Substitutions in a minibinder against endoribonuclease YbeY

The starting design was a 69-residue minibinder that lay with its second helix across strands and a neighboring helix of the target, endoribonuclease YbeY from Synechococcus sp. All structures and binding effects described here were computed, and none was measured.

Target sequence: MNPLAAIELDLAYLGPDPLGEDRWVELLSSWLAQLQAELPSPLKADAYSLGLQFCDDAAIAELNGQWRQQPKPTDVLSFAAQEDAPEPLEGLPIELGDIVISIPTAERQAPEHGHSLQQELLFLASHGLLHLLGWDHPDEASLAAMLSRQDALVQGAAAH

Starting design: MSEKEKIERIIEAYKREIESNINVLEKALELLKEAGSERERKNIRRTAIRSAGINFMGYIKQVKQTLAQ

The two are predicted to dock like this:
Amino acid sequence: MNPLAAIELDLAYLGPDPLGEDRWVELLSSWLAQLQAELPSPLKADAYSLGLQFCDDAAIAELNGQWRQQPKPTDVLSFAAQEDAPEPLEGLPIELGDIVISIPTAERQAPEHGHSLQQELLFLASHGLLHLLGWDHPDEASLAAMLSRQDALVQGAAAH
Amino acid sequence: MSEKEKIERIIEAYKREIESNINVLEKALELLKEAGSERERKNIRRTAIRSAGINFMGYIKQVKQTLAQ
Repeated sequence: MNPLAAIELDLAYLGPDPLGEDRWVELLSSWLAQLQAELPSPLKADAYSLGLQFCDDAAIAELNGQWRQQPKPTDVLSFAAQEDAPEPLEGLPIELGDIVISIPTAERQAPEHGHSLQQELLFLASHGLLHLLGWDHPDEASLAAMLSRQDALVQGAAAH
Repeated sequence: MSEKEKIERIIEAYKREIESNINVLEKALELLKEAGSERERKNIRRTAIRSAGINFMGYIKQVKQTLAQ
């Protein structure tokens, strides 16, 4: 028996980025399958929908200003759809929300982290996904747990 | 904050939301001109709709925060 259930992902992708849409569908669905057992029951499903878009500093700063009233560039924003959502309808994908990543900011941050651009994008996207799934890091222990979980996801992606 | 000040802030937030959505749509039109596949065009349309939704929810949050002042 396969211990991991197949996960269907309906991805609204806007690039360009170095990895490309097909790779992101593969990565995100794999990450969701790996995380599924850890999710609260309302988020456990065989199918998900989410958006992933890559943009410039001006575009993400505009979103950051509108959403958090801080009109400056940032590396990643996550817009969770499930905060007050009713119970999911049977047979429909669970809508997770949107991840928005600034490519220029990722390019600048990558060398500071000892990352290639691709490694940095994996790090930012996994971080955004965990936030969409309800993970948070209000203290050092939860941040360390979140970063450790991201590292496990990202290292698995590098093996493939 | 006075009621006048609250209304003025809400008007300014609405103006920014409208401008942001016009920018989203103009970018989508530019991308559609260069799209090479139906899959790519579908993605451009879906992402534009999702981005407009993000902008609207940001506006709603600002309205709620302003009215709570």

Along the binder's second helix, Arg39, Arg46 and Arg50 formed salt bridges with acidic target residues, while Ile54, Met57 and Lys61 gathered around the target's Trp67. The first helix made lighter contact, reaching the target's Leu14, Glu62 and Gln66.

The first candidate had glutamine in place of Arg16, on the binder's first helix, and its predicted binding surpassed that of the starting design. A backbone hydrogen bond from position 16 to the target's Gln66 gave way to a glancing contact, while the backbone of binder Ile54 gained a hydrogen bond to target Trp67. These small shifts did not clearly explain the gain. Gln16 was carried forward.

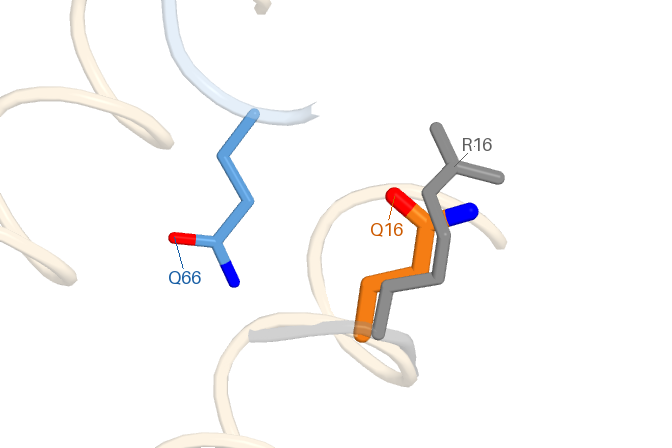
Glutamine (orange) in place of binder Arg16 (gray), with target Gln66 (blue). In every panel, a dashed line is a polar contact in that particular model; the text follows the consensus of the predictions, so the two can differ.

For leucine in place of Arg46, on the second helix, the predicted change in binding was a probable decrease. Arginine had paired with the target's Asp10 and rested against Ala12, whereas uncharged leucine only grazed Ala12. Binder Ser20 also lost its hydrogen bonds to target Glu62 and Gln66, so either loss could have contributed. The leucine was not kept.

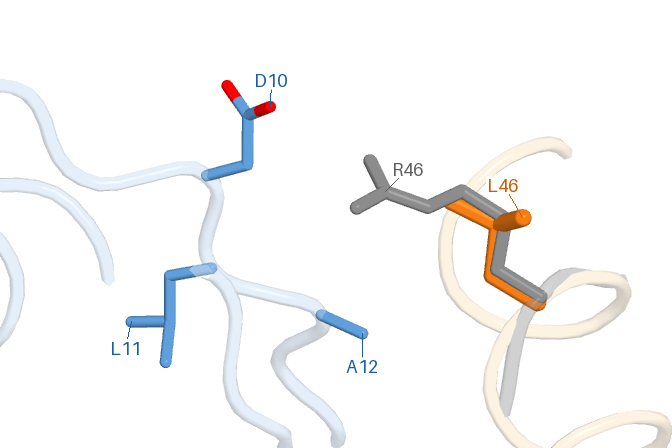
Leucine in place of binder Arg46, with target Asp10, Leu11 and Ala12.

Introducing lysine in place of Arg46 gave an improvement in predicted binding. Lysine, also long and positively charged, preserved both the salt bridge to the target's Asp10 and the contact with Ala12. The contacts did not reveal why it did better than arginine. Lys46 joined Gln16 in the running best.

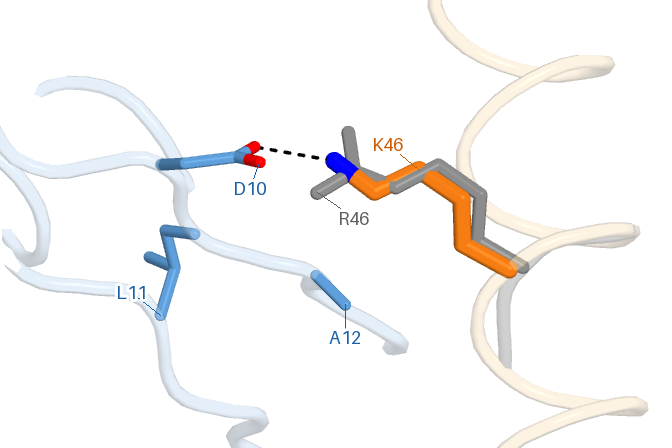
Lysine in place of binder Arg46, with target Asp10, Leu11 and Ala12.

With tryptophan in place of Thr47 and isoleucine in place of Gly58, both on the second helix, modelled binding surpassed that of the running best. Tryptophan lay against the target's Leu14 and Gln53, as threonine had, and added a hydrogen bond to Gln53. Glycine had scarcely reached the target's Gln66 and Trp67, but isoleucine nestled against both and against Phe79, giving the aromatic rings a nonpolar partner.

Elsewhere, binder Lys46 gained a hydrogen bond to the backbone of target Leu11, and binder Arg50 and Met57 reached target Ala12 and Phe79 respectively, although the first helix lost touch with Leu14 and Glu62. Both larger side chains plausibly filled space at the interface, but their shares of the gain could not be separated. Both were carried forward.

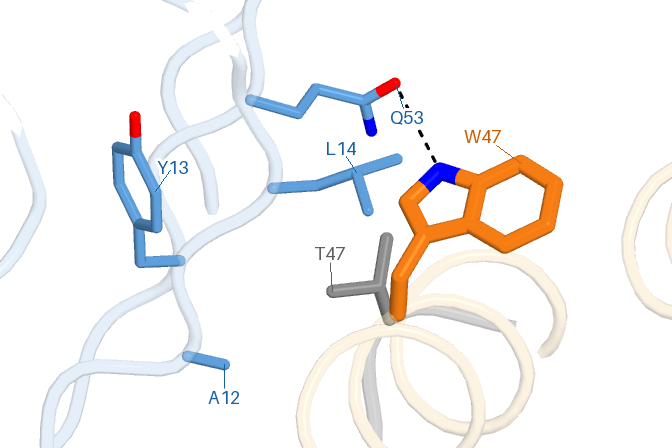
Tryptophan in place of binder Thr47, with target Ala12, Tyr13, Leu14 and Gln53.

The computed effect of leucine in place of Arg39 was a decrease in binding. Near the start of the second helix, arginine had formed salt bridges with the target's Glu21 and Asp22, whereas leucine found no lasting partner. Binder Asn43 also lost its hydrogen bond to Glu21, and binder Lys46 its links to target Asp10 and Leu11. This acidic patch appeared to favor a positive charge, and Arg39 stayed.

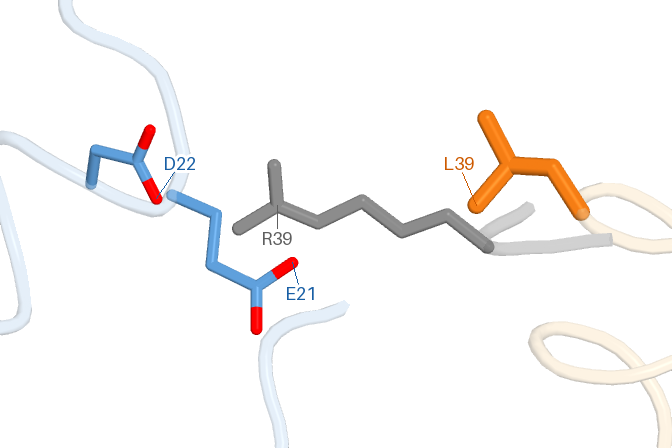
Leucine in place of binder Arg39, with target Glu21 and Asp22.

Putting leucine in place of Ile22 and glutamine in place of Ile58 brought a large decline in predicted binding. Position 22, on the first helix, had no consistent contact with the target before or after. Gln58 still met the target's Trp67 and Phe79 but no longer Gln66, and binder Trp47 lost its hydrogen bond to target Gln53. A polar amide may have suited the aromatic patch poorly, although an effect of Leu22 within the binder could not be excluded. Neither was kept.

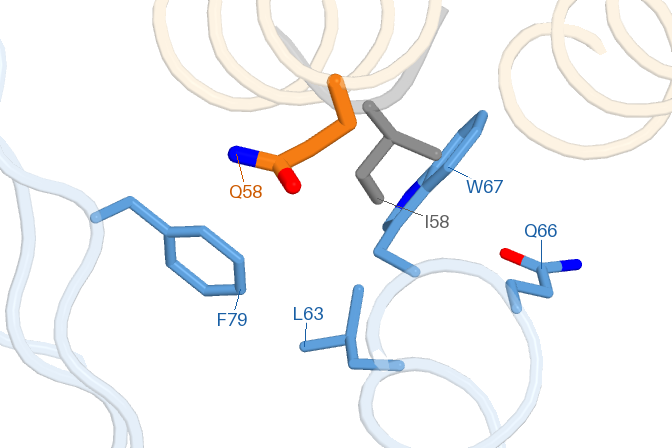
Glutamine in place of binder Ile58, with target Leu63, Gln66, Trp67 and Phe79.

Predicted binding by the candidate with tyrosine in place of Trp47 slightly trailed that of the running best. Tyrosine still covered the target's Leu14 and Gln53 but made no hydrogen bond to Gln53, and binder Lys46 lost its bond to the backbone of target Leu11. The smaller aromatic side chain seemed to do most of the same work, which would fit the modest cost. Trp47 was retained.

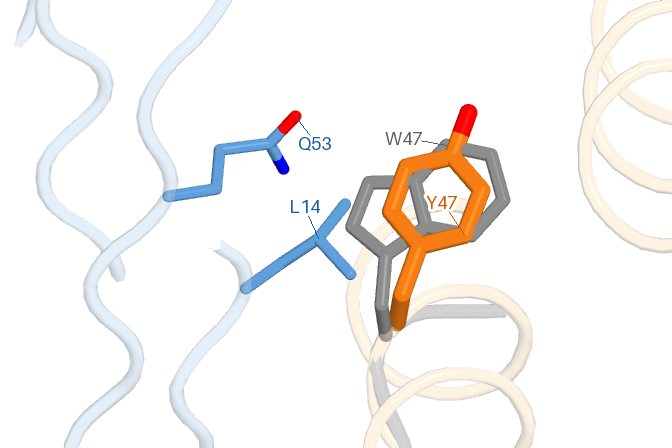
Tyrosine in place of binder Trp47, with target Leu14 and Gln53.

For glutamate in place of Gln16, the predicted change in binding was essentially none. Glutamate formed a hydrogen bond with the target's Gln66, which glutamine had only brushed. A polar bond that competes with water often yields little net benefit, and that may have applied here. The running best kept Gln16.

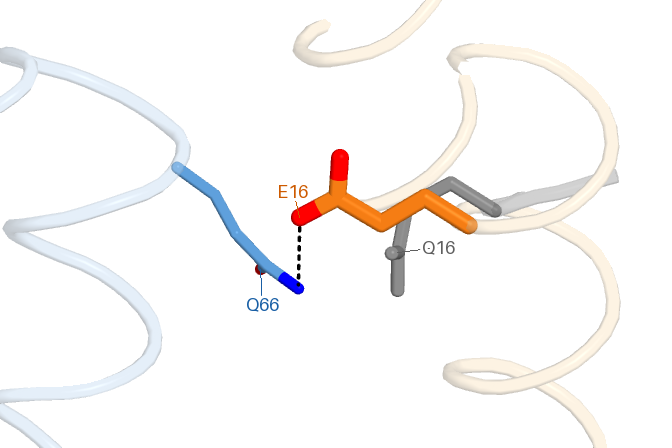
Glutamate in place of binder Gln16, with target Gln66.

Introducing asparagine in place of Lys64, late in the second helix, produced no appreciable shift in modelled binding. In the running best, lysine formed a salt bridge with Asp84 in a target loop, and the shorter, neutral asparagine made no regular contact. Binder Gln16 and Gln62 meanwhile gained contacts with target Gln66. Either the salt bridge was worth little or such gains offset its loss. Lys64 stayed.

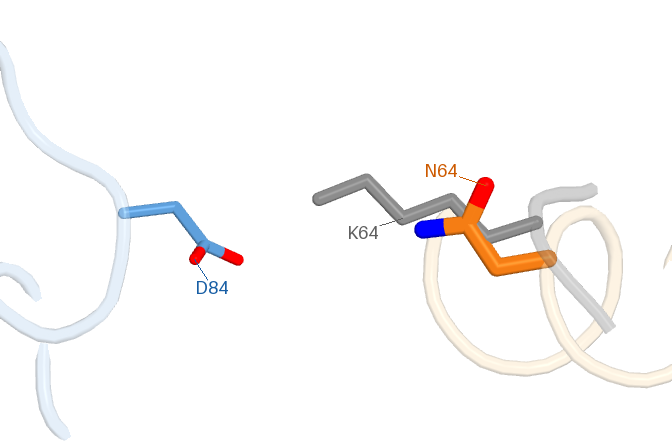
Asparagine in place of binder Lys64, with target Asp84.

With phenylalanine in place of Ile58, predicted binding fell far behind that of the running best. The ring kept the contacts with the target's Gln66, Trp67 and Phe79 and also reached Leu63. Farther along the interface, however, binder Trp47 lost its hold on target Gln53, and binder Lys46 its bond to target Leu11. Phenylalanine may have been too bulky to let the rest of the helix settle, and it was dropped.

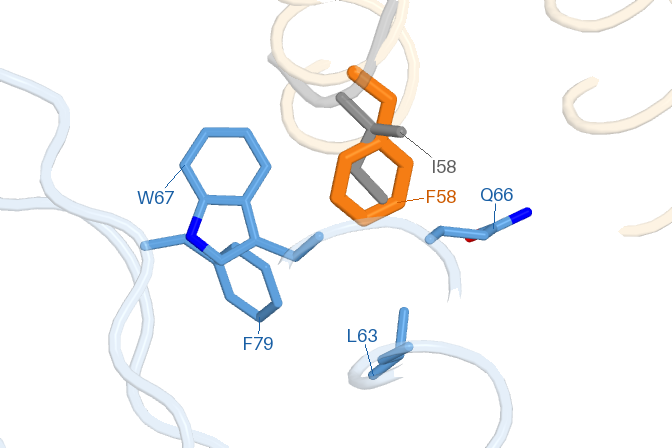
Phenylalanine in place of binder Ile58, with target Leu63, Gln66, Trp67 and Phe79.

The computed result of threonine in place of Gln16 together with valine in place of Lys61 was a large decrease in binding. Threonine made fuller contact with the target's Gln66. Lysine had both lain along the target's Trp67 and hydrogen-bonded to its backbone, and valine, with no side-chain donor, kept only the nonpolar contact. The missing bond was a plausible cause, though neither substitution was tested alone. Both were set aside.

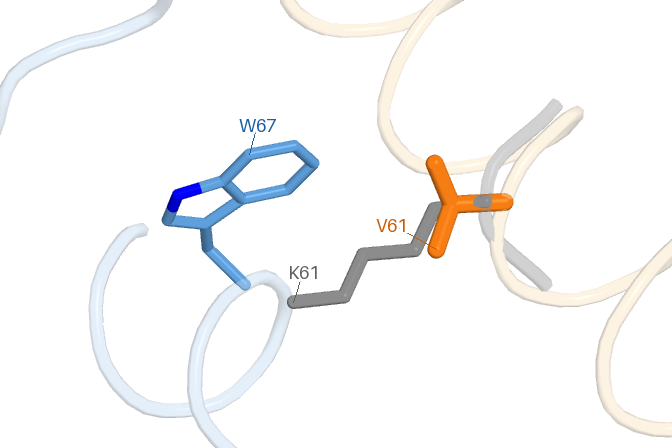
Valine in place of binder Lys61, with target Trp67.

Combining arginine in place of Lys46 with isoleucine in place of Arg50 led to a steep decline in predicted binding. The binder could not be placed reliably on the target, so its new contacts were unknown. Arg50 had stretched over the target's Ala12, Leu50 and Gly51, paired with Glu95 and Asp98, and hydrogen-bonded to the backbone of Gly97. Isoleucine could supply none of those polar links, but arginine had already fared worse than lysine at position 46, so both substitutions may have contributed. Neither was carried forward.

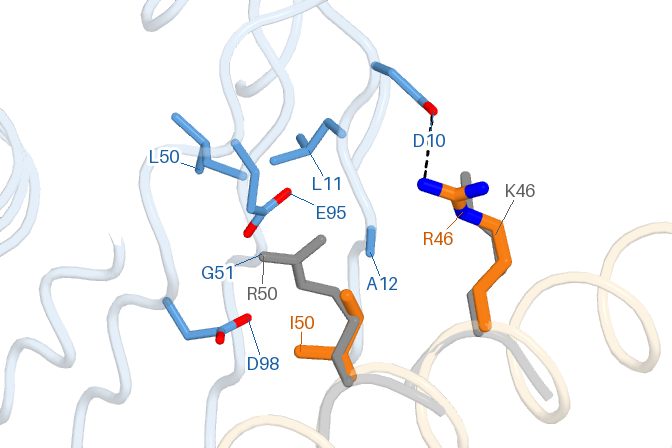
Isoleucine in place of binder Arg50 and arginine in place of Lys46, with target Asp10, Leu11, Ala12, Leu50, Gly51, Glu95 and Asp98.

Modelled binding by the candidate with leucine in place of Lys46 and lysine in place of Met57 resembled that of the running best. Leucine gave up the polar links to the target's Asp10 and Leu11 and only skimmed Ala12. Lys57 exchanged methionine's nonpolar contacts with target Trp67 and Phe79 for hydrogen bonds to the backbone of Phe79 and Ala80. Since leucine at position 46 had probably hurt earlier, the new bonds may have compensated for it. The running best was unchanged.

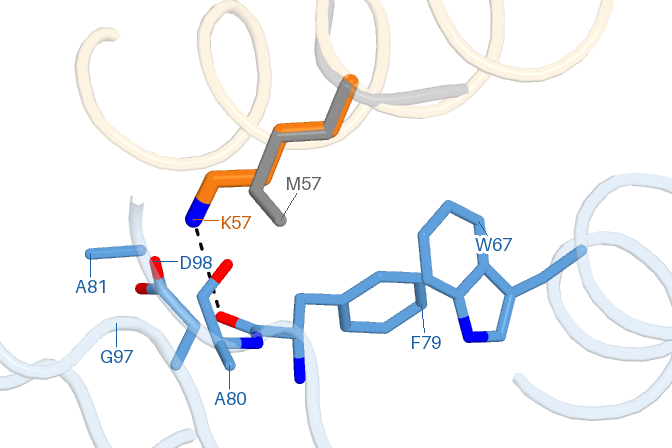
Lysine in place of binder Met57, with target residues including Trp67, Phe79, Ala80 and Ala81.

For threonine in place of Ile58, the predicted change in binding was a large decrease. Threonine is branched like isoleucine but smaller and more polar, and it touched the target's Gln66 and Trp67 without reaching Phe79. Binder Arg50 also lost contact with target Ala12, and binder Lys64 with target Asp84. The result suggested that this site needed fuller nonpolar coverage, and Ile58 remained.

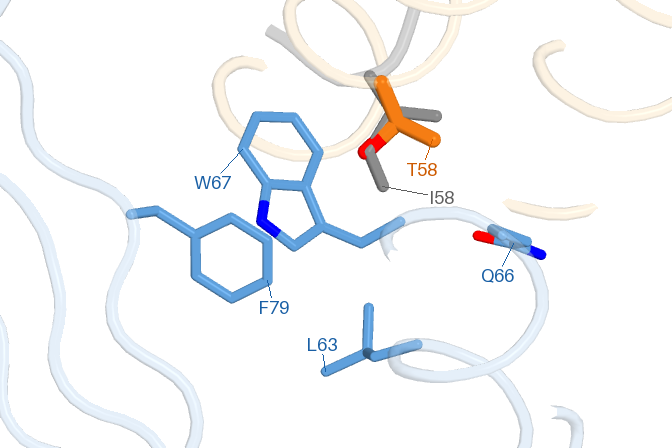
Threonine in place of binder Ile58, with target Leu63, Gln66, Trp67 and Phe79.

Introducing histidine in place of Arg50 left computed binding about where it was. Histidine lost the salt bridges to the target's Glu95 and Asp98 and the bond to Gly97, but it covered the same surface at Ala12, Leu50, Gly51 and Asp98 and hydrogen-bonded to Asp98. A good fit with a polar link therefore seemed sufficient here, even without salt bridges. Arg50 was retained.

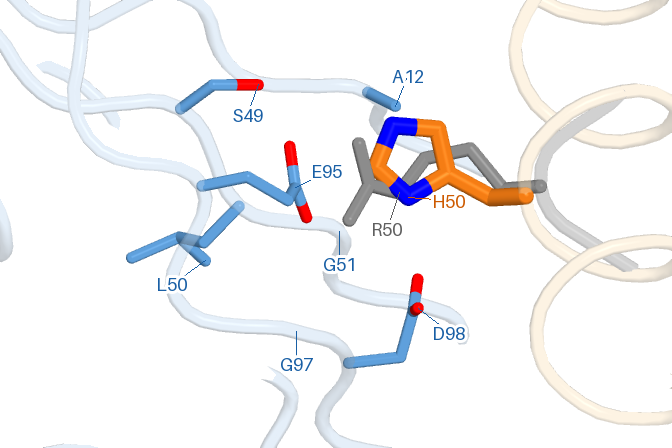
Histidine in place of binder Arg50, with target residues including Ala12, Leu50, Gly51, Glu95 and Asp98.

With asparagine in place of Lys46 and valine in place of Lys61, predicted binding trailed that of the running best by a wide margin. No dependable arrangement of the complex emerged, leaving no new contacts to interpret. Asparagine lacked the charge for a salt bridge to the target's Asp10, and valine's side chain could not bond to the backbone of target Trp67. The pair may thus have loosened separate parts of the interface at once, and neither was kept.

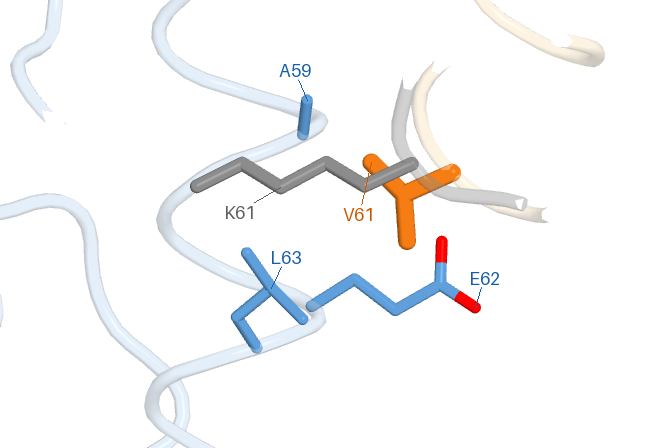
Valine in place of binder Lys61, with the old binder laid onto the new pose and target Ala59, Glu62 and Leu63 drawn.

The best design overall was the fourth candidate, which carried Gln16, Lys46, Trp47 and Ile58. Its predicted binding was far better than that of the starting design, and its interface was modelled with confidence.

Final design: MSEKEKIERIIEAYKQEIESNINVLEKALELLKEAGSERERKNIRKWAIRSAGINFMIYIKQVKQTLAQ

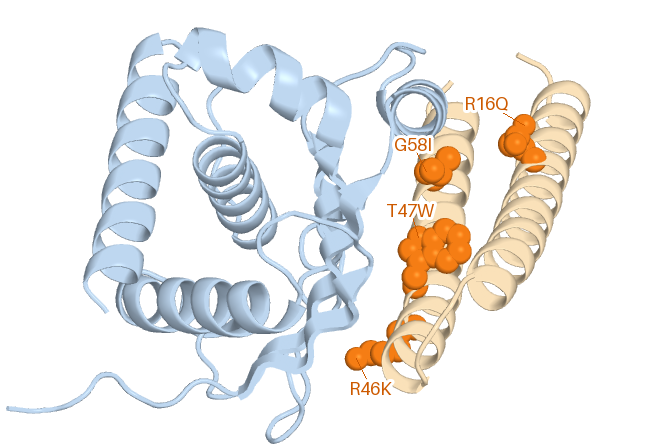
The whole final complex, with the target in pale blue, the binder in pale orange and the side chains that differ from the start as orange spheres.

The predictions favored a binder whose second helix carried the interface, matching the target's acidic residues along one stretch and its aromatic patch along the next. The clearest preference was at binder position 58, for a medium-sized nonpolar side chain against target Gln66, Trp67 and Phe79. Isoleucine served best there, flanked by binder Ile54 and Met57. Position 47 favored a large aromatic over target Leu14 and Gln53, with tryptophan slightly ahead of tyrosine.

Among the binder's polar positions, the predictions favored arginine at 39 facing target Glu21 and Asp22, and lysine at 46 facing target Asp10. Position 50 accepted arginine or histidine, each able to cover the strand surface and bond to target Asp98. Binder Lys61 seemed worth keeping for its bond to the backbone of target Trp67, although it was changed only alongside other positions. Position 16 did about equally well with glutamine or glutamate, and position 64 with lysine or asparagine.

The substitutions to avoid, by these predictions, were bulky phenylalanine or small, polar threonine at 58, leucine at 39 and probably leucine alone at 46. Glutamine at 58, isoleucine at 50 and valine at 61 were also suspect, on the weaker evidence of paired substitutions.